Target, Zn-ribbon motif protein: MAKPNKKGPTKTVDVLCAGCKTQLFKYRKGGKGALVKCFKERITKDFTNEPCICPQCKVQFARDTLVRGTPAYKMIGGKVTAK
Starting binder, an antibody Fv with heavy chain (HC) and light chain (LC): VH: EVQLQQSGPELVKPGASVKMSCKASGYIDRRLYIHWVKQKPGQGLEWIGYINPYNGYTKYNEKFKGKATLTSDKSSSTAYMELSSLTSEDSAVYYCARGLNMDYWGQGTLVTVSA VL: DIVMTQSPATLSVTPGDRVSLSCRASQSVNELLHWYRQKSHESPRLLIKYADELASGIPSRFSGSGSGSDFTLSINSVEPEDVGVYYCQNTDPGLYTFGSGTKLEIK

Residues are numbered sequentially along each chain shown, so the antibody numbers follow no standard scheme. Every structure and every binding effect described here is a computer prediction, not a laboratory measurement.

Zinc ribbons are small folds in which cysteines typically hold a zinc ion. The site on this one is a patchwork. One side is a loop with target Asn49, Glu50, Pro51, Cys52 and Ile53; next to it come Lys58, Val59 and Gln60; the far side offers Arg63, Ile76, Gly77 and Lys79. It therefore mixes one acidic residue, several basic ones and a few greasy spots.

The starting binder divides the work between its chains. In the heavy chain, Arg31 hydrogen-bonds to the backbone of target Asn49 and rests against Pro51, Tyr33 and Asn52 meet Glu50, Tyr57 covers Lys58, and Leu100 touches Ile53. In the light chain, Glu31 and Glu53 form salt bridges with Arg63, Asp92 forms one with Lys79, Tyr50 contacts Gln60 and Arg63, and Asn30 and Leu32 lie against Ile76. This design is the first template; each trial changes the template of the moment.

Trial 1. What happens if two CDR-H1 residues facing the Asn49–Pro51 loop change together, HC p.Arg31Pro and HC p.Tyr33Leu?

Prediction: the pair is strongly deleterious, and the template stays as it was. Arg31 had held the backbone of target Asn49 and Tyr33 had covered Glu50. The model gives no reliable placement for the variant, so its new contacts can't be read. Proline has no charge and cannot make arginine's side-chain hydrogen bond, which may contribute, but the trial doesn't separate the two mutations.

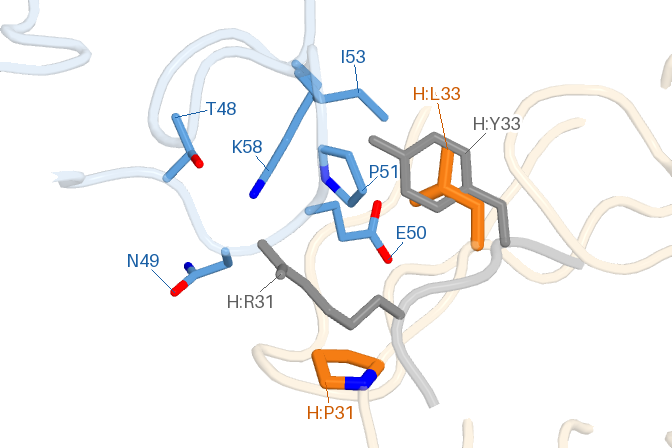
HC p.Arg31Pro and p.Tyr33Leu near target Asn49, Glu50 and Pro51, with the old side chains gray, the new ones orange and the target's residues blue. Here and below, any dashes link polar atoms that lie close in one sampled model; the description keeps to bonds found in a majority of the models.

Trial 2. What if HC p.Tyr33Leu is combined with HC p.Asn52Ser in CDR-H2 and LC p.Pro93Gly in CDR-L3?

Prediction: this variant is predicted to bind more tightly, and all three mutations enter the template. Leu33 still lies against target Glu50, and Ser52 keeps the hydrogen bond to Glu50 that Asn52 made. LC residue 93 only grazes Val59 before and after. Elsewhere, HC Tyr54 now touches Asn49 and HC Leu100 reaches Cys52. Smaller side chains at HC 33 and 52 may let the loops settle closer, though no single mutation can claim the gain. Leu33 is at least compatible with a better design.

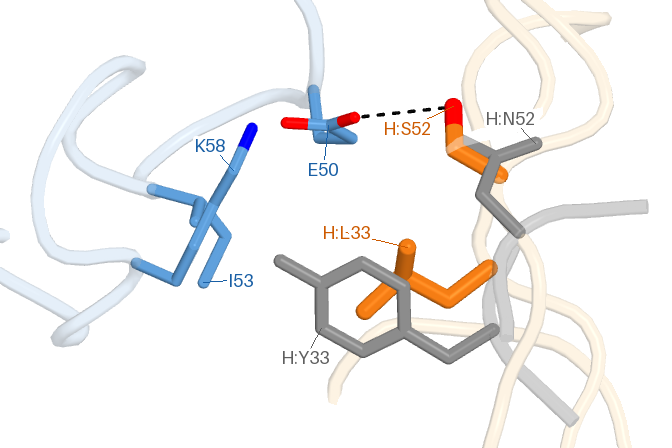
HC p.Tyr33Leu and p.Asn52Ser near target Glu50, Ile53 and Lys58.

Trial 3. Can the binder take more hydrophobic or aromatic character at three places: HC p.Leu32Phe in CDR-H1, HC p.Tyr54Ile in CDR-H2 and LC p.Asp92Tyr in CDR-L3?

Prediction: the modelled interaction gets much weaker, and the template is kept. HC Leu32 had no steady contact to lose, but Tyr54 rested against target Asn49 and LC Asp92 held Lys79 through a salt bridge. The variant's own placement is unreliable. Tyrosine carries no negative charge to pair with Lys79, a plausible part of the loss.

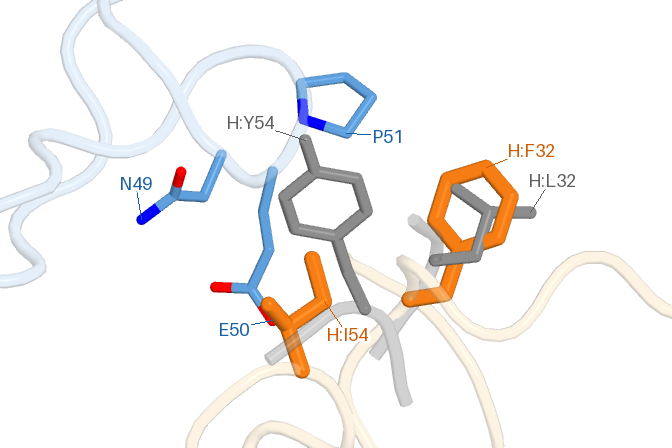
HC p.Tyr54Ile and p.Leu32Phe near target Asn49, Glu50 and Pro51.

Trial 4. What do two more polar residues in CDR-H1 do, HC p.Ile28Thr and HC p.Leu32His, where neither original side chain has a steady contact with the target?

Prediction: predicted affinity rises, and both mutations are carried forward. Neither Thr28 nor His32 gains a steady contact of its own. The changes appear beside them: HC Leu33 now also touches target Ile53 and HC Asn55 hydrogen-bonds to Glu50, while Leu100 gives up Cys52. An indirect effect on the loops is possible, but the contacts don't establish it.

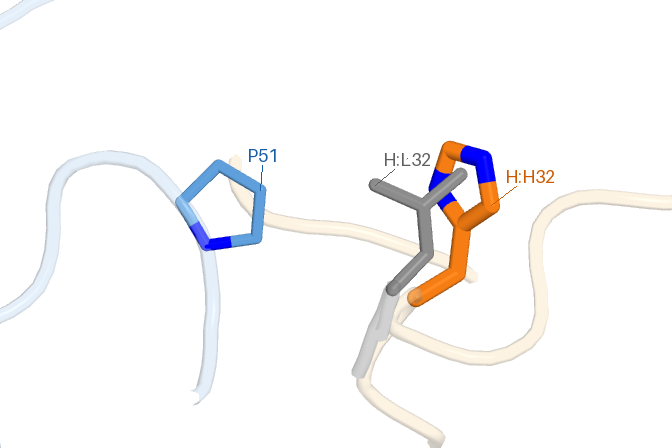
HC p.Leu32His near target Pro51.

Trial 5. How does the light chain respond to LC p.Asn30Asp in CDR-L1 with LC p.Asp92Ile and LC p.Gly93Tyr in CDR-L3?

Prediction: the variant ranks far lower, so the template doesn't change. The whole binder shifts on the target. Asn30 loses its contact with target Ile76, Asp92's salt bridge with Lys79 disappears, and Tyr93 merely brushes Lys58. The heavy chain finds new salt bridges, Asp29 with Lys40 and Arg31 with Asp46, but they don't rescue the prediction. Replacing a charged residue with isoleucine removes the partner for Lys79, which probably matters.

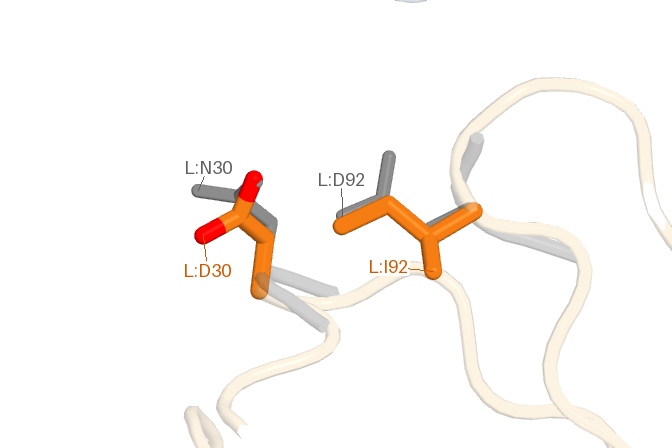
LC p.Asn30Asp and p.Asp92Ile, with the earlier binder laid onto the new pose and no target residue close enough to be drawn.

Trial 6. Does the shape of a greasy side chain matter in LC p.Leu32Ile, in CDR-L1, when it is made along with LC p.Gly94Tyr in CDR-L3?

Prediction: this pair is predicted to bind much more weakly, and the template stands. Ile32 still rests against target Ile76, and Tyr94 gains a fuller contact with Lys58. Yet Asp92 swaps its salt bridge with Lys79 for a hydrogen bond between its backbone and that of Gln60, and HC Leu33 leaves Ile53. The bulk of Tyr94 may disturb the neighboring Asp92, but the contribution of Ile32 remains unresolved.

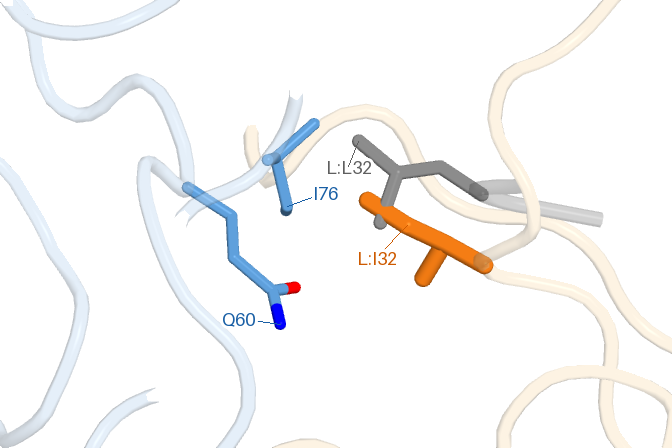
LC p.Leu32Ile near target Gln60 and Ile76.

Trial 7. What if the same CDR-L1 position is shortened, LC p.Leu32Val, while CDR-L2 loses a charge through LC p.Glu53Ile?

Prediction: predicted affinity falls sharply, and neither mutation is kept. In the template, Leu32 covers target Ile76 and Glu53 forms a salt bridge with Arg63. The variant has no trustworthy placement to compare. Isoleucine cannot form that salt bridge, a likely cost, while valine's share is unknown.

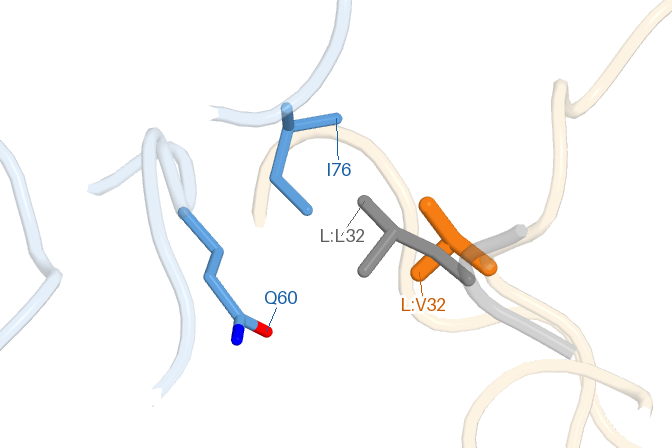
LC p.Leu32Val near target Gln60 and Ile76, with the variant laid onto the earlier design's pose.

Trial 8. Can polar groups replace a greasy contact and a charge, using HC p.Leu33Gln in CDR-H1 and LC p.Asp92Asn in CDR-L3, alongside LC p.Leu95Pro?

Prediction: the combination is strongly deleterious, leaving the template in place. Gln33 does hydrogen-bond to target Glu50, but the contact with Ile53 goes, as do the Glu50 hydrogen bonds from HC Ser52 and Asn55. Asn92 has no steady contact where Asp92 had paired with Lys79. LC residue 95 has none either way. Asparagine is similar in size to aspartate but neutral, so the missing charge is a reasonable suspect.

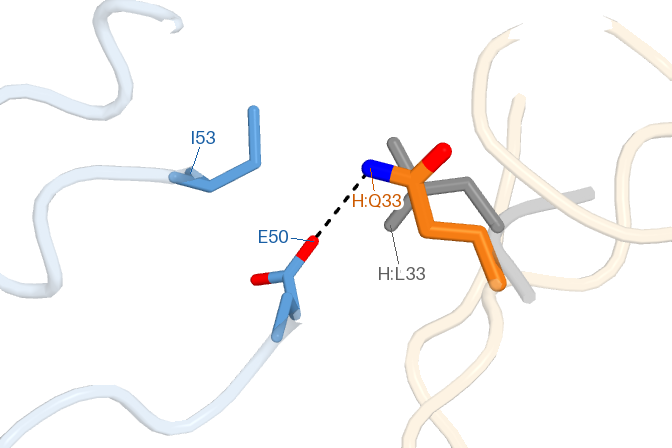
HC p.Leu33Gln near target Glu50 and Ile53.

Trial 9. What follows from HC p.Arg31Tyr in CDR-H1, LC p.Tyr50Glu in CDR-L2 and LC p.Gly93Trp in CDR-L3?

Prediction: the modelled interaction becomes far weaker, and the template is retained. This happens despite apparent gains: Glu50 of the light chain forms a salt bridge with target Arg63 and still hydrogen-bonds to Gln60, while Trp93 covers Val59 and Lys79. But the pose shifts, Tyr31 only skims the Asn49–Pro51 loop, and LC Glu31 loses its own salt bridge with Arg63. Acidic side chains may be competing for one arginine.

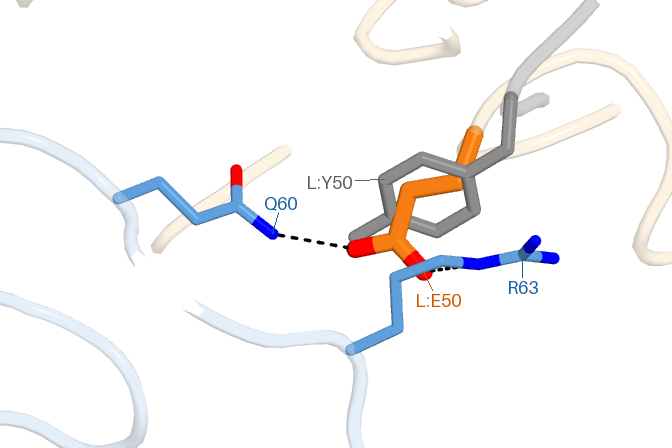
LC p.Tyr50Glu near target Gln60 and Arg63.

Trial 10. What does CDR-H2 gain or lose with HC p.Tyr57Met and HC p.Thr58Tyr, beside target Lys58?

Prediction: the pair is predicted to be beneficial, and both mutations join the template. Tyr57 had touched only Lys58; Met57 reaches Glu50 and Ile53 as well. Tyr58 makes just a marginal contact with Lys58, but HC Lys59 now lies along that same lysine. In exchange, Leu33 loses Ile53 and Ser52 loses its firm contacts with Glu50. Methionine's flexible, greasy chain plausibly suits this mixed surface, though the two mutations are not separated.

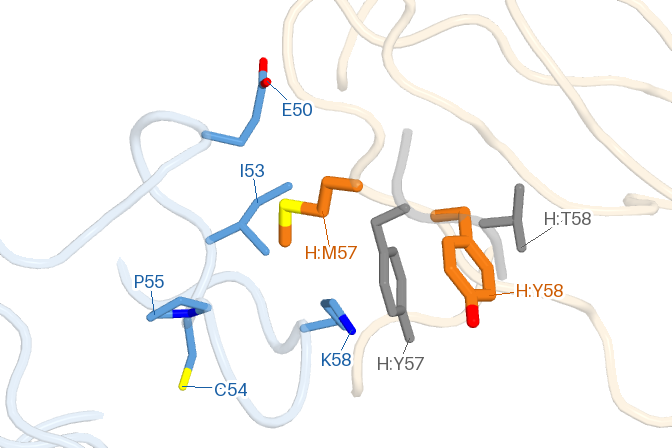
HC p.Tyr57Met and p.Thr58Tyr near target Glu50, Ile53 and Lys58.

Trial 11. Is a tyrosine hydroxyl needed in CDR-L2, tested by LC p.Tyr50Phe together with HC p.Asn55Lys in CDR-H2?

Prediction: the variant is predicted to bind more weakly, and the template keeps its place. Phe50 still rests against target Gln60 and Arg63, but the hydrogen bond to Gln60 is gone, as expected without the hydroxyl. Lys55 gains a firmer contact with Asn49, and LC Glu31 adds one with Ile76. The lost hydrogen bond may explain part of the drop; Lys55 could also contribute.

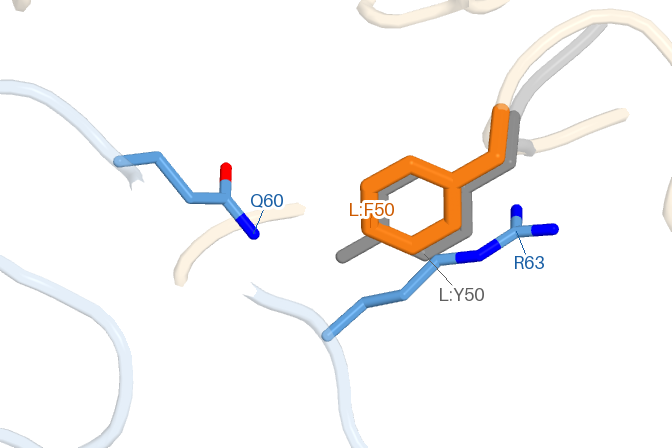
LC p.Tyr50Phe near target Gln60 and Arg63.

Trial 12. How does the surface around target Glu50 receive HC p.Leu33Glu in CDR-H1 and HC p.Ser52Trp in CDR-H2?

Prediction: predicted affinity falls a long way, and the template is unchanged. Leu33 had lain against Glu50, with Ser52 just within reach of it. No dependable placement emerges for the variant. Putting a negative charge near another negative charge is probably unfavorable, and tryptophan is far bulkier than serine, but their effects cannot be divided.

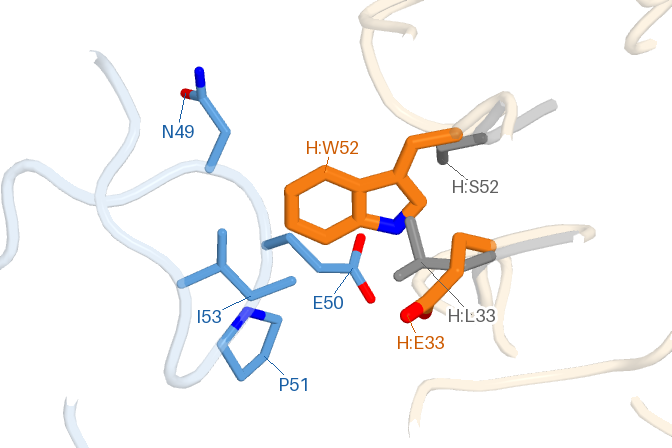
HC p.Ser52Trp and p.Leu33Glu near target Asn49, Glu50, Pro51 and Ile53, with the variant laid onto the earlier design's pose.

Trial 13. Are HC p.Lys59Asn in CDR-H2 and HC p.Leu100Met in CDR-H3 interchangeable with the originals?

Prediction: the pair is roughly neutral, so the template is not replaced. Asn59 keeps the contact with target Lys58. Met100 still touches Ile53 and extends to Cys52 and Gln60, yet this wider reach brings no clear predicted gain. Both methionine and leucine are hydrophobic, which fits the small effect.

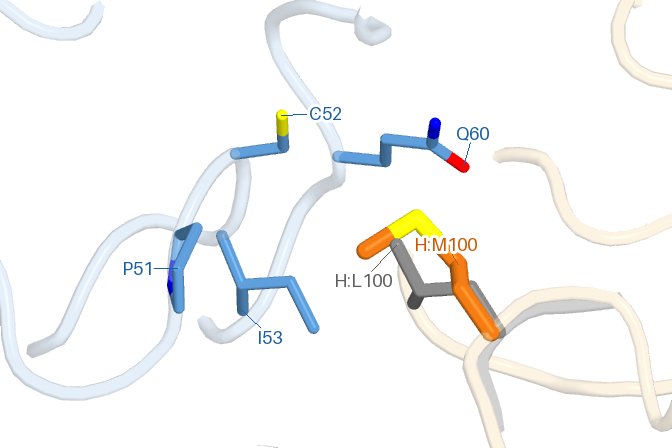
HC p.Leu100Met near target Pro51, Cys52, Ile53 and Gln60.

Trial 14. What if charge is added in CDR-H2 and removed from CDR-L1, with HC p.Met57Lys and LC p.Glu31Leu?

Prediction: this variant ranks far lower, and the template remains. Met57 had spanned target Glu50, Ile53 and Lys58, while LC Glu31 held Arg63 by a salt bridge. The variant's placement is too uncertain to interpret. Leucine cannot replace that salt bridge, and a lysine near Lys58 may add repulsion; either or both could be involved.

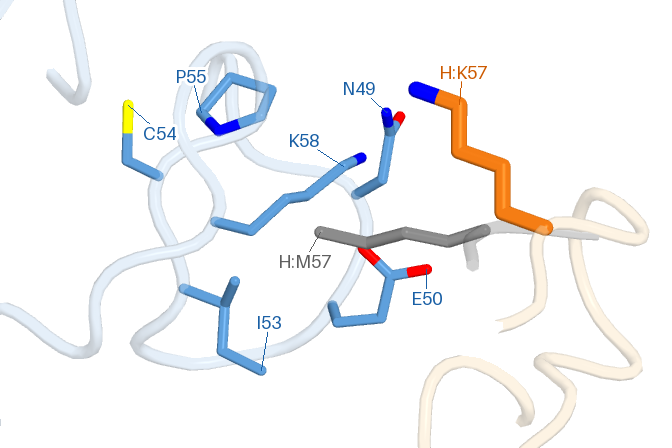
HC p.Met57Lys near target Glu50, Ile53 and Lys58.

Trial 15. Can a larger aromatic residue in CDR-L1, LC p.Asn30Tyr, work alongside LC p.Tyr50Phe in CDR-L2?

Prediction: the two together are strongly deleterious, and the template holds. Tyr30 touches more of the target than Asn30 did, adding Gly77 and Lys79 to Ile76. Phe50 keeps its contacts with Gln60 and Arg63 but again lacks the hydrogen bond to Gln60, and Glu31 loses its salt bridge with Arg63. Those polar losses may outweigh the added surface.

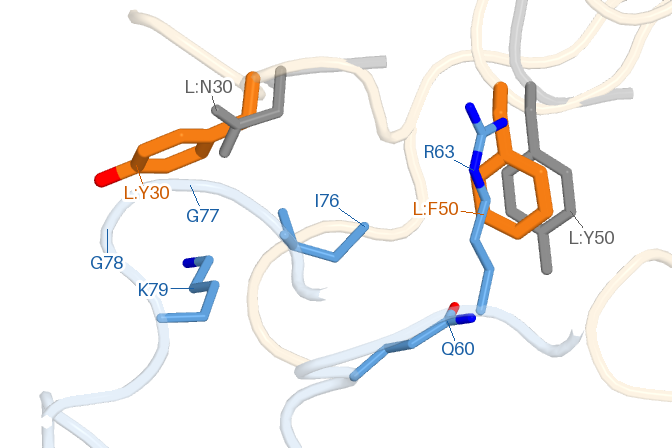
LC p.Asn30Tyr and p.Tyr50Phe near target Gln60, Arg63, Ile76, Gly77 and Lys79.

The overall best is therefore the template set in trial 10, predicted to bind far more tightly than the start. It carries HC p.Ile28Thr, p.Leu32His, p.Tyr33Leu, p.Asn52Ser, p.Tyr57Met and p.Thr58Tyr, plus LC p.Pro93Gly.

Best design, heavy and light chains: VH: EVQLQQSGPELVKPGASVKMSCKASGYTDRRHLIHWVKQKPGQGLEWIGYISPYNGMYKYNEKFKGKATLTSDKSSSTAYMELSSLTSEDSAVYYCARGLNMDYWGQGTLVTVSA VL: DIVMTQSPATLSVTPGDRVSLSCRASQSVNELLHWYRQKSHESPRLLIKYADELASGIPSRFSGSGSGSDFTLSINSVEPEDVGVYYCQNTDGGLYTFGSGTKLEIK

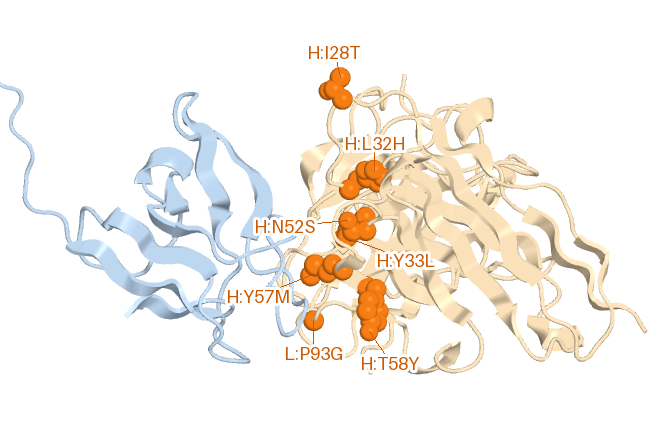
The whole final complex, with the target pale blue, the binder pale orange and the side chains that differ from the start shown as orange spheres.

What does this target want from a binder? On the light chain, the predictions favor acids facing its basic residues: Glu31 and Glu53 for target Arg63, and Asp92 for Lys79. Every trial that replaces one of them ranks far lower, always with other mutations present. More acid is not automatically better, as the LC p.Tyr50Glu combination shows. Tyr50 itself, aromatic with a hydroxyl, looks worth keeping, since both trials with Phe50 lose the Gln60 hydrogen bond and rank lower. Leu32 and Asn30 beside Ile76 also look best left alone, though no trial isolates either.

On the heavy chain, the predictions favor Arg31 at the Asn49–Pro51 loop, a hydrophobic residue at 33 rather than Gln or Glu, a small Ser52, and Met57 across Glu50, Ile53 and Lys58. Position 100 appears to accept Leu or Met, and position 59 Lys or Asn. Thr28 and His32 come with a gain that their own contacts don't explain.

The main things to avoid are losing the light chain's acids, placing an acid at HC 33 beside Glu50, and judging a mutation by added contact alone: Trp93, Tyr94 and Tyr30 on the light chain all touch more of the target, yet each belongs to a variant predicted to bind far more weakly. Because every trial combines mutations, these are leanings for single positions, not proven rules.